An arginine stands at the edge of this site on a tetratricopeptide repeat protein from Gammaproteobacteria, placing a positive charge beside a largely hydrophobic surface formed by helices. Swaps in an 87-residue minibinder were tried against this target, each on the running best. All structures and outcomes were computed rather than measured, with effects judged by comparing predicted interfaces.

Target sequence: MADVSLLSSRLAYFSSKTPQGLRYLLDHALCAQSPQVVETSLLEARRRWPSEPDAHIGLYKFYFVASRYVEAEAAVWAALRIAATNAGFSRNYRRLGPDSADWSRRDGAERLYLFSLKAMGVIRLRRAKVADARRVLEKLLELDPFDEIGGAAFLRIAQSFDEDTF

Starting binder: MEELKRIAARYGIKDVDGYKGLIEQYNAIMSSGDEFAEPMAQLAVDAMVYEFVKQAKKNGYNDVDKAALKAELSDFLKKEYEKYIAQ

Co-folded model of the target and the binder:
């Protein structure tokens, strides 16, 4: 079961652009046993490397598990904005299409962007923003048509709720 | 699937095939290897509760205990996942 985790050493290693200090701090945060220490470490990572998407992805995963969905969504938007800037495509996901980037990359900002779109969809579902979640997840599947990121399950879930929104 | 049929029968729901998609989504999320798979998979439980309540109301059952239903459907999906990974 090959999974890509932002906080894993393998993910940080494959993203050769991630500063070594950031990778160390993120890895250390994963080993912490106190939620307060985890959050403090992740906020320090964001403070020191505010333009690195990995710093924000660590935060949105933490906030999602903690059920702090407002903070989680803010961190997802930061990760999306930074990854789009780093890869050189539109920050407005509605304007993106298959030709906007090489979405097949297994490493780098394009890949992190796609994972963060899935995260936005999941978080929006938790916030009962079903229509907004559906739109993001539909865009994700347009950019990831073979469902390598794993967004299709969440789009199907979102559609279950959408049957009644009209 | 016999368990789902038994739960569904309480609300006059005779065809449970329409819920197979949500079972598949639950299994896909749980088997993804994501360390947060369980909290994410609860979205499928919530969707199944939503669809059950909607169909139950159409069948004249307006007094559904959503918390009890959620607990039963969550347990059902966990057991189905255990069967899924055992194959």
């Amino acid at each position: 079961m090959a999974d890509v985790s932002l906080l894993s050493s393998r993910l940080a290693y494959f993203s050769s652009k991630t500063p070594q200090g950031l990778r160390y701090l993120l890895d250390h945060a994963l080993c912490a046993q106190s939620p307060q220490v985890v959050e403090t470490s992740l906020l320090e990572a964001r403070r020191r490397w505010p333009s690195e998407p990995d710093a924000h992805i660590g935060l949105y995963k933490f906030y999602f598990v903690a059920s702090r969905y407002v903070e989680a969504e803010a961190a997802v938007w930061a990760a999306l904005r930074i990854a789009a800037t780093n890869a050189g495509f539109s920050r407005n996901y509605r304007r993106l299409g298959p030709d906007s980037a090489d979405w097949s990359r297994r490493d780098g900002a394009e890949r992190l962007y796609l994972f963060s779109l899935k995260a936005m969809g999941v978080i929006r579902l938790r916030r009962a923003k079903v229509a907004d979640a559906r739109r993001v997840l539909e865009k994700l599947l347009e950019l990831d048509p073979f469902d390598e990121i794993g967004g299709a399950a969440f789009l199907r879930i979102a559609q279950s709720f959408d049957e009644d929104t009209f | 699937m016999e368990e789902l049929k038994r739960i569904a029968a309480r609300y006059g729901i005779k065809d449970v095939d329409g819920y197979k998609g949500l079972i598949e989504q639950y299994n896909a999320i749980m088997s993804s290897g994501d360390e947060f798979a369980e909290p994410m998979a609860q979205l499928a439980v919530d969707a199944m509760v939503y669809e059950f309540v909607k169909q139950a109301k159409k069948n004249g059952y307006n007094d559904v205990d959503k918390a009890a239903l959620k607990a039963e459907l969550s347990d059902f999906l966990k057991k189905e996942y255990e069967k899924y990974i055992a194959q």

## Trial 1: M40I and Q42F

Both swaps lay in binder helix 3, where M40 rested against target F64, V122 and F154, and Q42 grazed target R126. The variant scored far below the starting design and could not be placed reliably. Branched isoleucine may fit poorly where flexible methionine sat, but either swap could have been responsible.

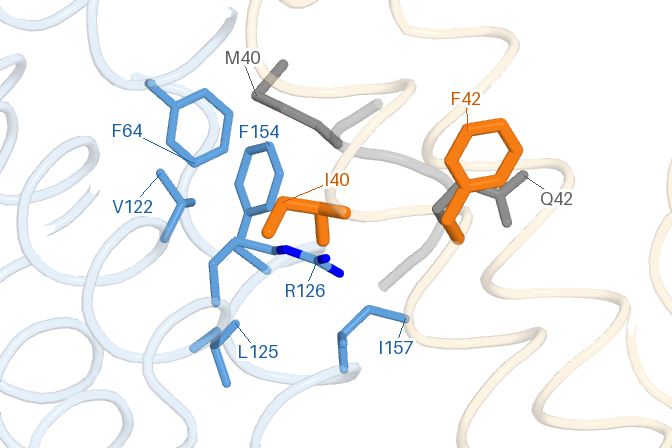
M40I and Q42F near target F64, V122, R126 and F154, with old side chains in gray, new ones in orange and target residues in blue. The close-ups each come from a single predicted structure, whose polar contacts are dashed; the text goes by what most predictions agree on, which may be fewer bonds.

## Trial 2: A47L

Leucine replaced binder A47, a helix 3 residue lying against target F161. Computed binding went down. L47 still met F161, but the binder shifted, gaining some contacts and losing others, including that of M40 with target F64. The larger side chain probably did not fit the original arrangement.

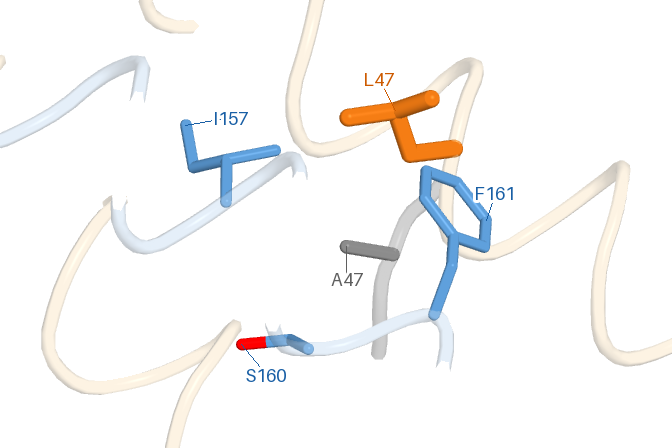
A47L beside target I157, S160 and F161.

## Trial 3: S31Q

This swap lengthened binder S31, a helix 2 residue with no consistent target contact. The modelled interaction got weaker. Q31 found no steady partner either. Elsewhere, binder F36 and P39 gained contact with target F64, while binder Q25 and A44 lost target I157. The effect may have been indirect, since contacts at position 31 did not explain it.

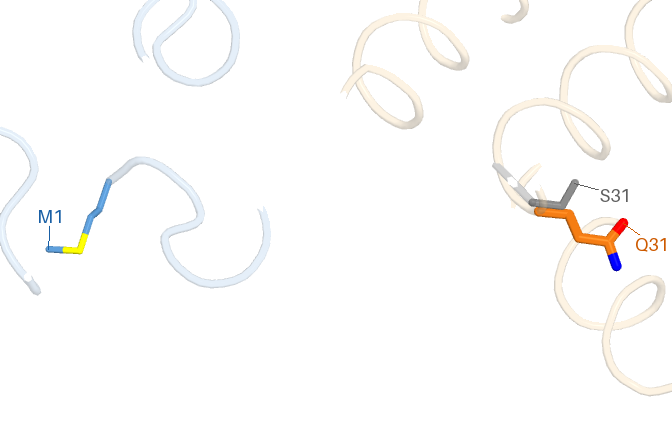
S31Q shown with target M1.

## Trial 4: P39L

Binder P39, early in helix 3, made a backbone hydrogen bond to target R126 and was swapped for leucine. Computed binding went up, and the variant became the running best. L39 kept the hydrogen bond and added packing against target F64 and V65. Leucine probably helped by covering hydrophobic surface beyond the reach of the compact proline ring.

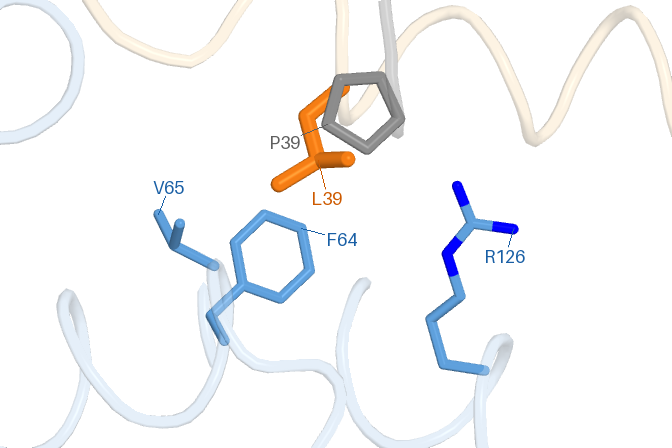
P39L with target F64, V65 and R126.

## Trial 5: M40V and L43E

Two hydrophobic residues of binder helix 3 changed together. M40 had touched target F64, V122 and F154, and L43 had nestled among target V122, L125, R126, F154 and I157. The modelled interaction became much weaker, with no dependable binding geometry. Burying a glutamate among nonpolar groups probably cost more than any pairing with R126 could repay, although the shorter valine may also have contributed.

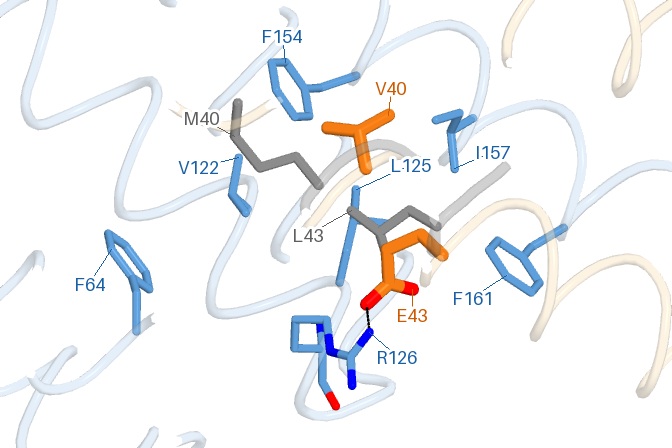
M40V and L43E among target F64, V122, L125, R126, F154 and I157.

## Trial 6: K54R

In the running best, K54 of binder helix 3 formed a salt bridge with target D162. Swapping it for arginine left computed binding about the same, and lysine was retained. R54 instead lay against target D164 and formed a salt bridge with it, while binder Y50 lost its hydrogen bond to D162. Trading one acidic partner for another apparently offered no net benefit.

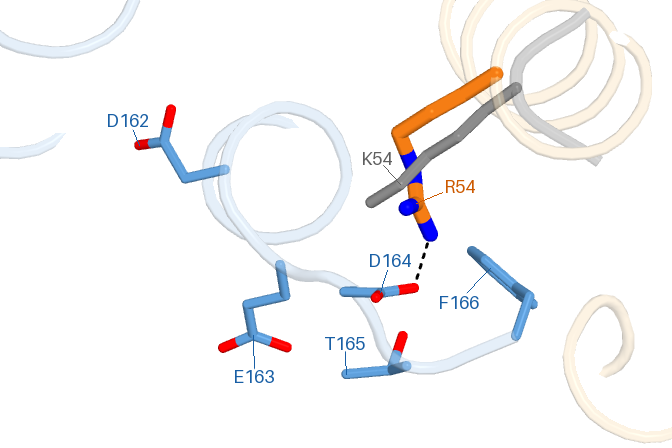
K54R alongside the target stretch from D162 to F166.

## Trial 7: A47V

Valine took the place of binder A47, next to target F161. The variant scored far below the running best. V47 kept that contact, but binder A44, Y50 and K54 lost theirs, the first with target I157 and the others with target D162. As with leucine, extra bulk probably hindered close approach. Valine also branches next to the backbone and suits helices poorly, which may explain the large penalty.

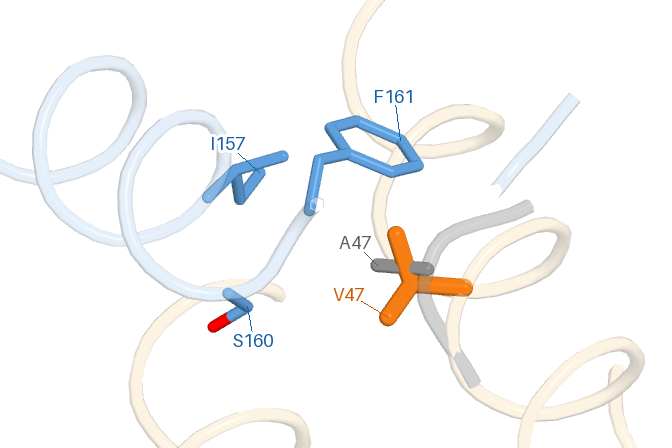
A47V next to target I157, S160 and F161.

## Trial 8: F36L and Q42E

These swaps changed binder loop residue F36, which lay against target K61 and V65, and helix 3 residue Q42, which only brushed target R126. The modelled interaction got stronger, and both joined P39L in the running best.

L36 kept the contacts of the phenylalanine and also reached target L6. E42 formed a salt bridge with R126, and another appeared between binder D34 and target K61. Glutamate plausibly complemented the arginine, while leucine may have let the loop settle better, but neither swap was tested alone.

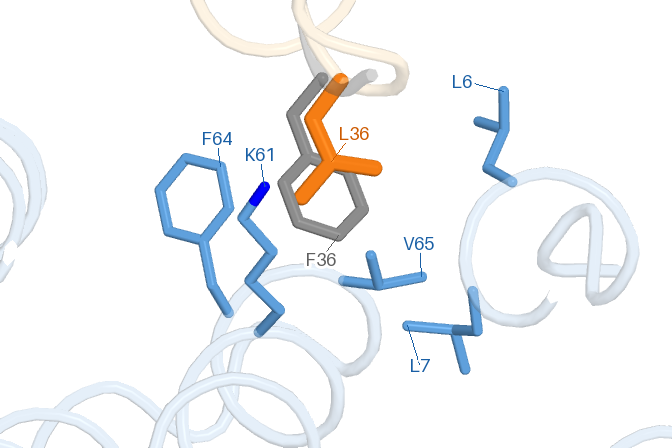
F36L with target L6, K61, F64 and V65.

## Trial 9: Q55R

Arginine replaced Q55, a residue of binder helix 3 that did not steadily engage the target. The variant scored level with the running best and was not kept. R55 likewise had no regular partner, which probably explains the indifference, although the salt bridge from binder D34 to target K61 disappeared.

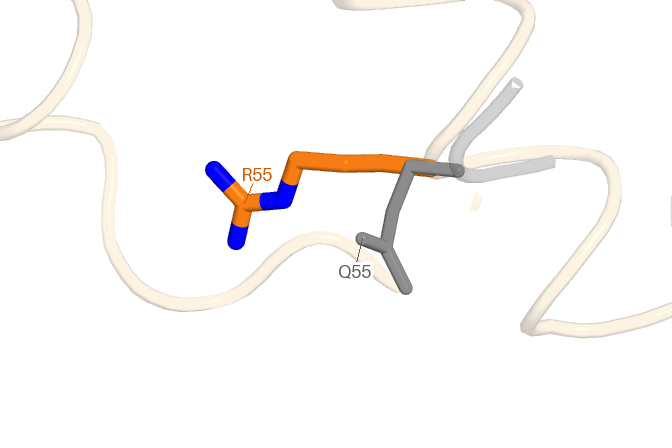
Q55R, with no target residue near enough to be drawn.

## Trial 10: L43F

Binder L43, surrounded by target V122, L125, R126, F154 and I157, was enlarged to phenylalanine. Computed binding fell. F43 kept those neighbors and added target F64, but binder D34 lost its bridge to target K61. The rigid ring may have strained a pocket better matched to leucine, so touching more of the target did not mean fitting it better.

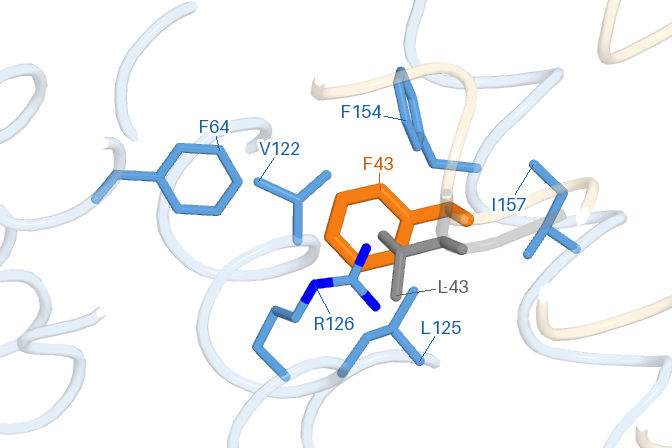
L43F amid target F64, V122, L125, R126, F154 and I157.

## Trial 11: E35W

In the binder loop, E35 made only glancing contact with target L6 and S9. With tryptophan there, the modelled interaction got much weaker. W35 leaned on target R10 and K61, and binder D34 switched its salt bridge from K61 to target K118. Removing a negative charge near these basic residues, or crowding the loop, could account for the loss.

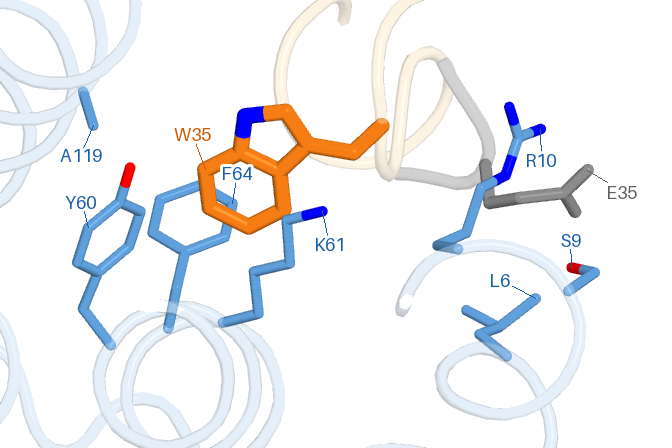
E35W near target L6, S9, R10 and K61.

## Trial 12: L36K

Lysine was swapped in for binder L36, which had touched target L6, K61 and V65. Computed binding dropped sharply, and the binder's placement became uncertain. Leucine and phenylalanine had both been accommodated here, so the likely problem was a positive charge set against nonpolar surface and close to K61.

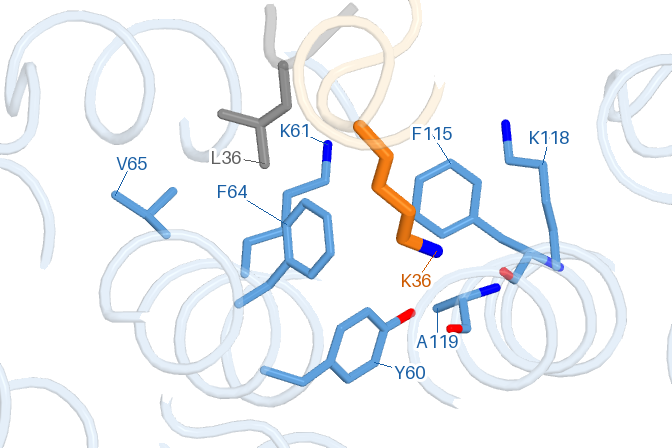
L36K overlaid on the earlier design's pose, with target K61, F64, V65 and K118.

## Trial 13: A8L and M40E

Binder A8, in helix 1, had no lasting target contact, whereas binder M40 sat against target F64, V122 and F154. With leucine and glutamate in their respective places, the variant scored far below the running best. No trustworthy arrangement of the complex emerged. A charge in the hydrophobic pocket seemed the likelier cause, though an effect of A8L on the binder's fold could not be excluded.

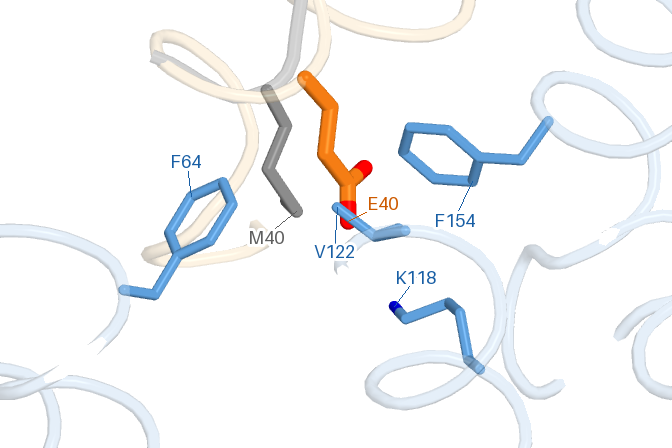
M40E superimposed on the earlier design's pose, with target F64, K118, V122 and F154.

## Trial 14: M40W and K54N

Tryptophan replaced binder M40 against target F64, V122 and F154, and asparagine replaced binder K54, which by now had no steady partner. The modelled interaction weakened. W40 retained methionine's contacts and added target A119, while N54 remained unengaged. The pocket apparently admitted a large hydrophobic ring, perhaps with some crowding, but the two swaps were not separated.

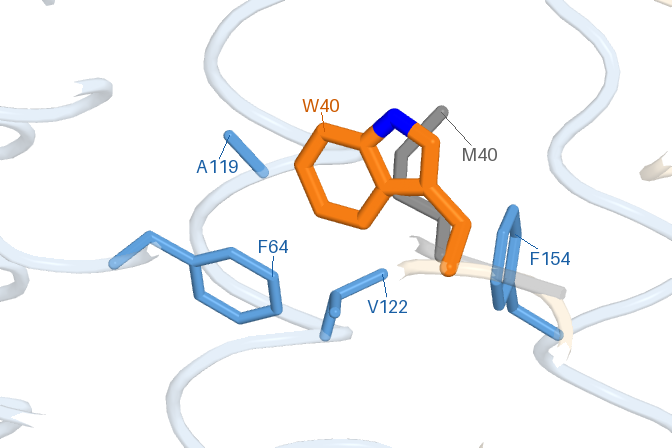
M40W with target F64, A119, V122 and F154.

## Trial 15: L43A

This swap trimmed binder L43 to alanine within the cluster of target V122, L125, R126, F154 and I157. Computed binding went down steeply. A43 merely skimmed R126, and the binder moved, losing the D34 salt bridge to target K61 and the E51 hydrogen bond to target S160. Together with the phenylalanine result, this suggested that leucine anchored the helix by filling the pocket without overfilling it.

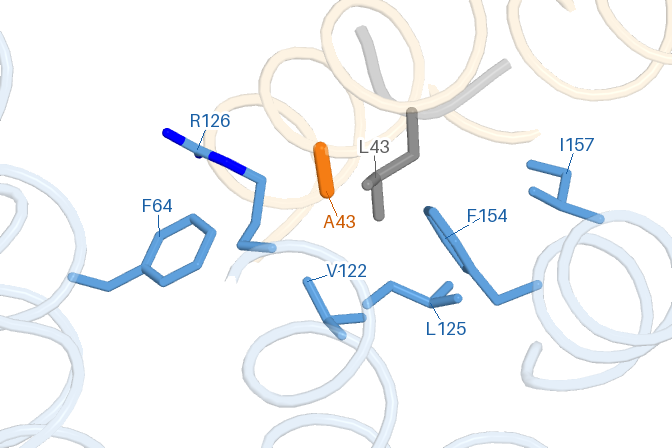
L43A facing target V122, L125, R126, F154 and I157.

## Trial 16: K54R

The arginine swap was repeated, this time in a binder whose K54 lacked any consistent target contact. Computed binding was essentially unchanged, and the running best stood. R54 gained no stable partner, and binder E51 lost its hydrogen bond to target S160. The choice between the two basic residues again seemed to matter little.

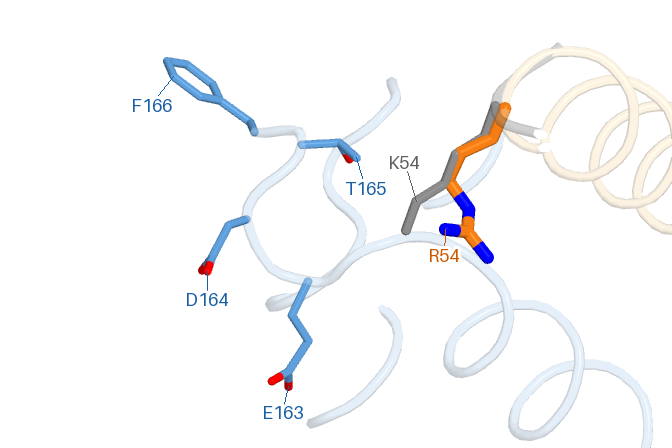
K54R with target E163, D164, T165 and F166.

## Trial 17: Q25F and K54L

Q25, in binder helix 2, had lain against target A153, R156 and I157. It became phenylalanine, and the unengaged binder K54 became leucine. The variant scored far below the running best, and its position on the target was unresolved. A rigid ring may have been unable to follow the surface as slender, polar glutamine did, although K54L was not tested separately.

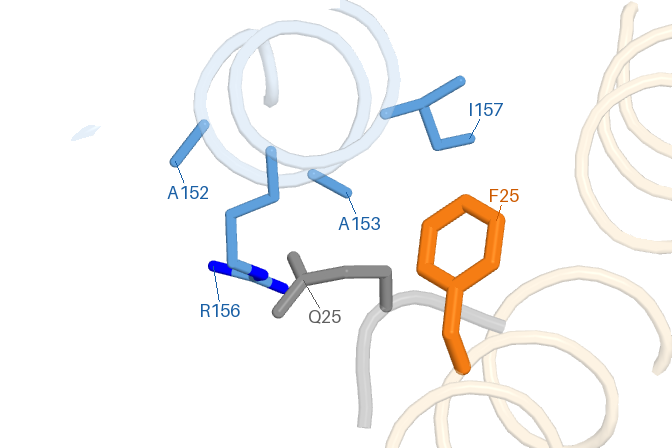
Q25F beside target A152, A153, R156 and I157.

## The final design and what the target wants

The overall best was the design from trial 8, carrying F36L, P39L and Q42E. It scored far above the starting binder, and its interface was predicted with confidence.

Final binder: MEELKRIAARYGIKDVDGYKGLIEQYNAIMSSGDELAELMAELAVDAMVYEFVKQAKKNGYNDVDKAALKAELSDFLKKEYEKYIAQ

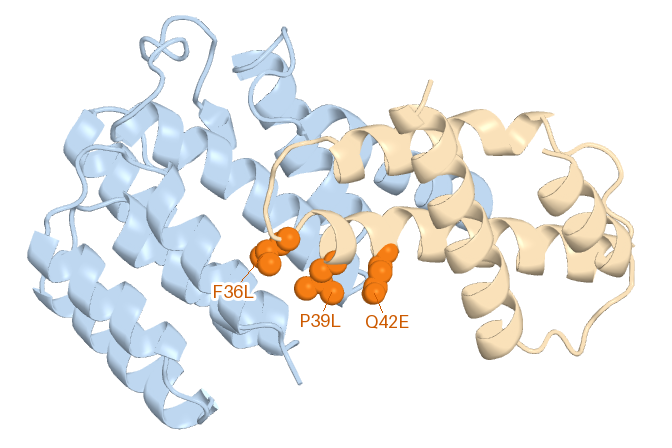
The whole final complex, with the target in pale blue, the binder in pale orange and side chains that differ from the start as orange spheres.

The predictions favored a hydrophobic center of medium-sized side chains on binder helix 3. Leucine suited position 43, among target V122, L125, F154 and I157, and position 39, over target F64 and V65. Methionine remained preferred at 40, although its replacements were all tested alongside other swaps. Position 47 favored a small alanine against target F161. From helix 2, binder Q25 and the untested I29 covered the surface around target A153.

Around this center, the favored design placed a leucine at loop position 36 and acidic residues opposite basic ones: binder E42 and D46 at target R126, and binder D34 at target K61. Arginine at binder position 54 or 55 brought no predicted gain. The predictions argued against charge at 36 and probably at 40 and 43, against shrinking or enlarging L43, and against added bulk at 47, glutamine at 31, tryptophan at 35 and possibly phenylalanine at 25.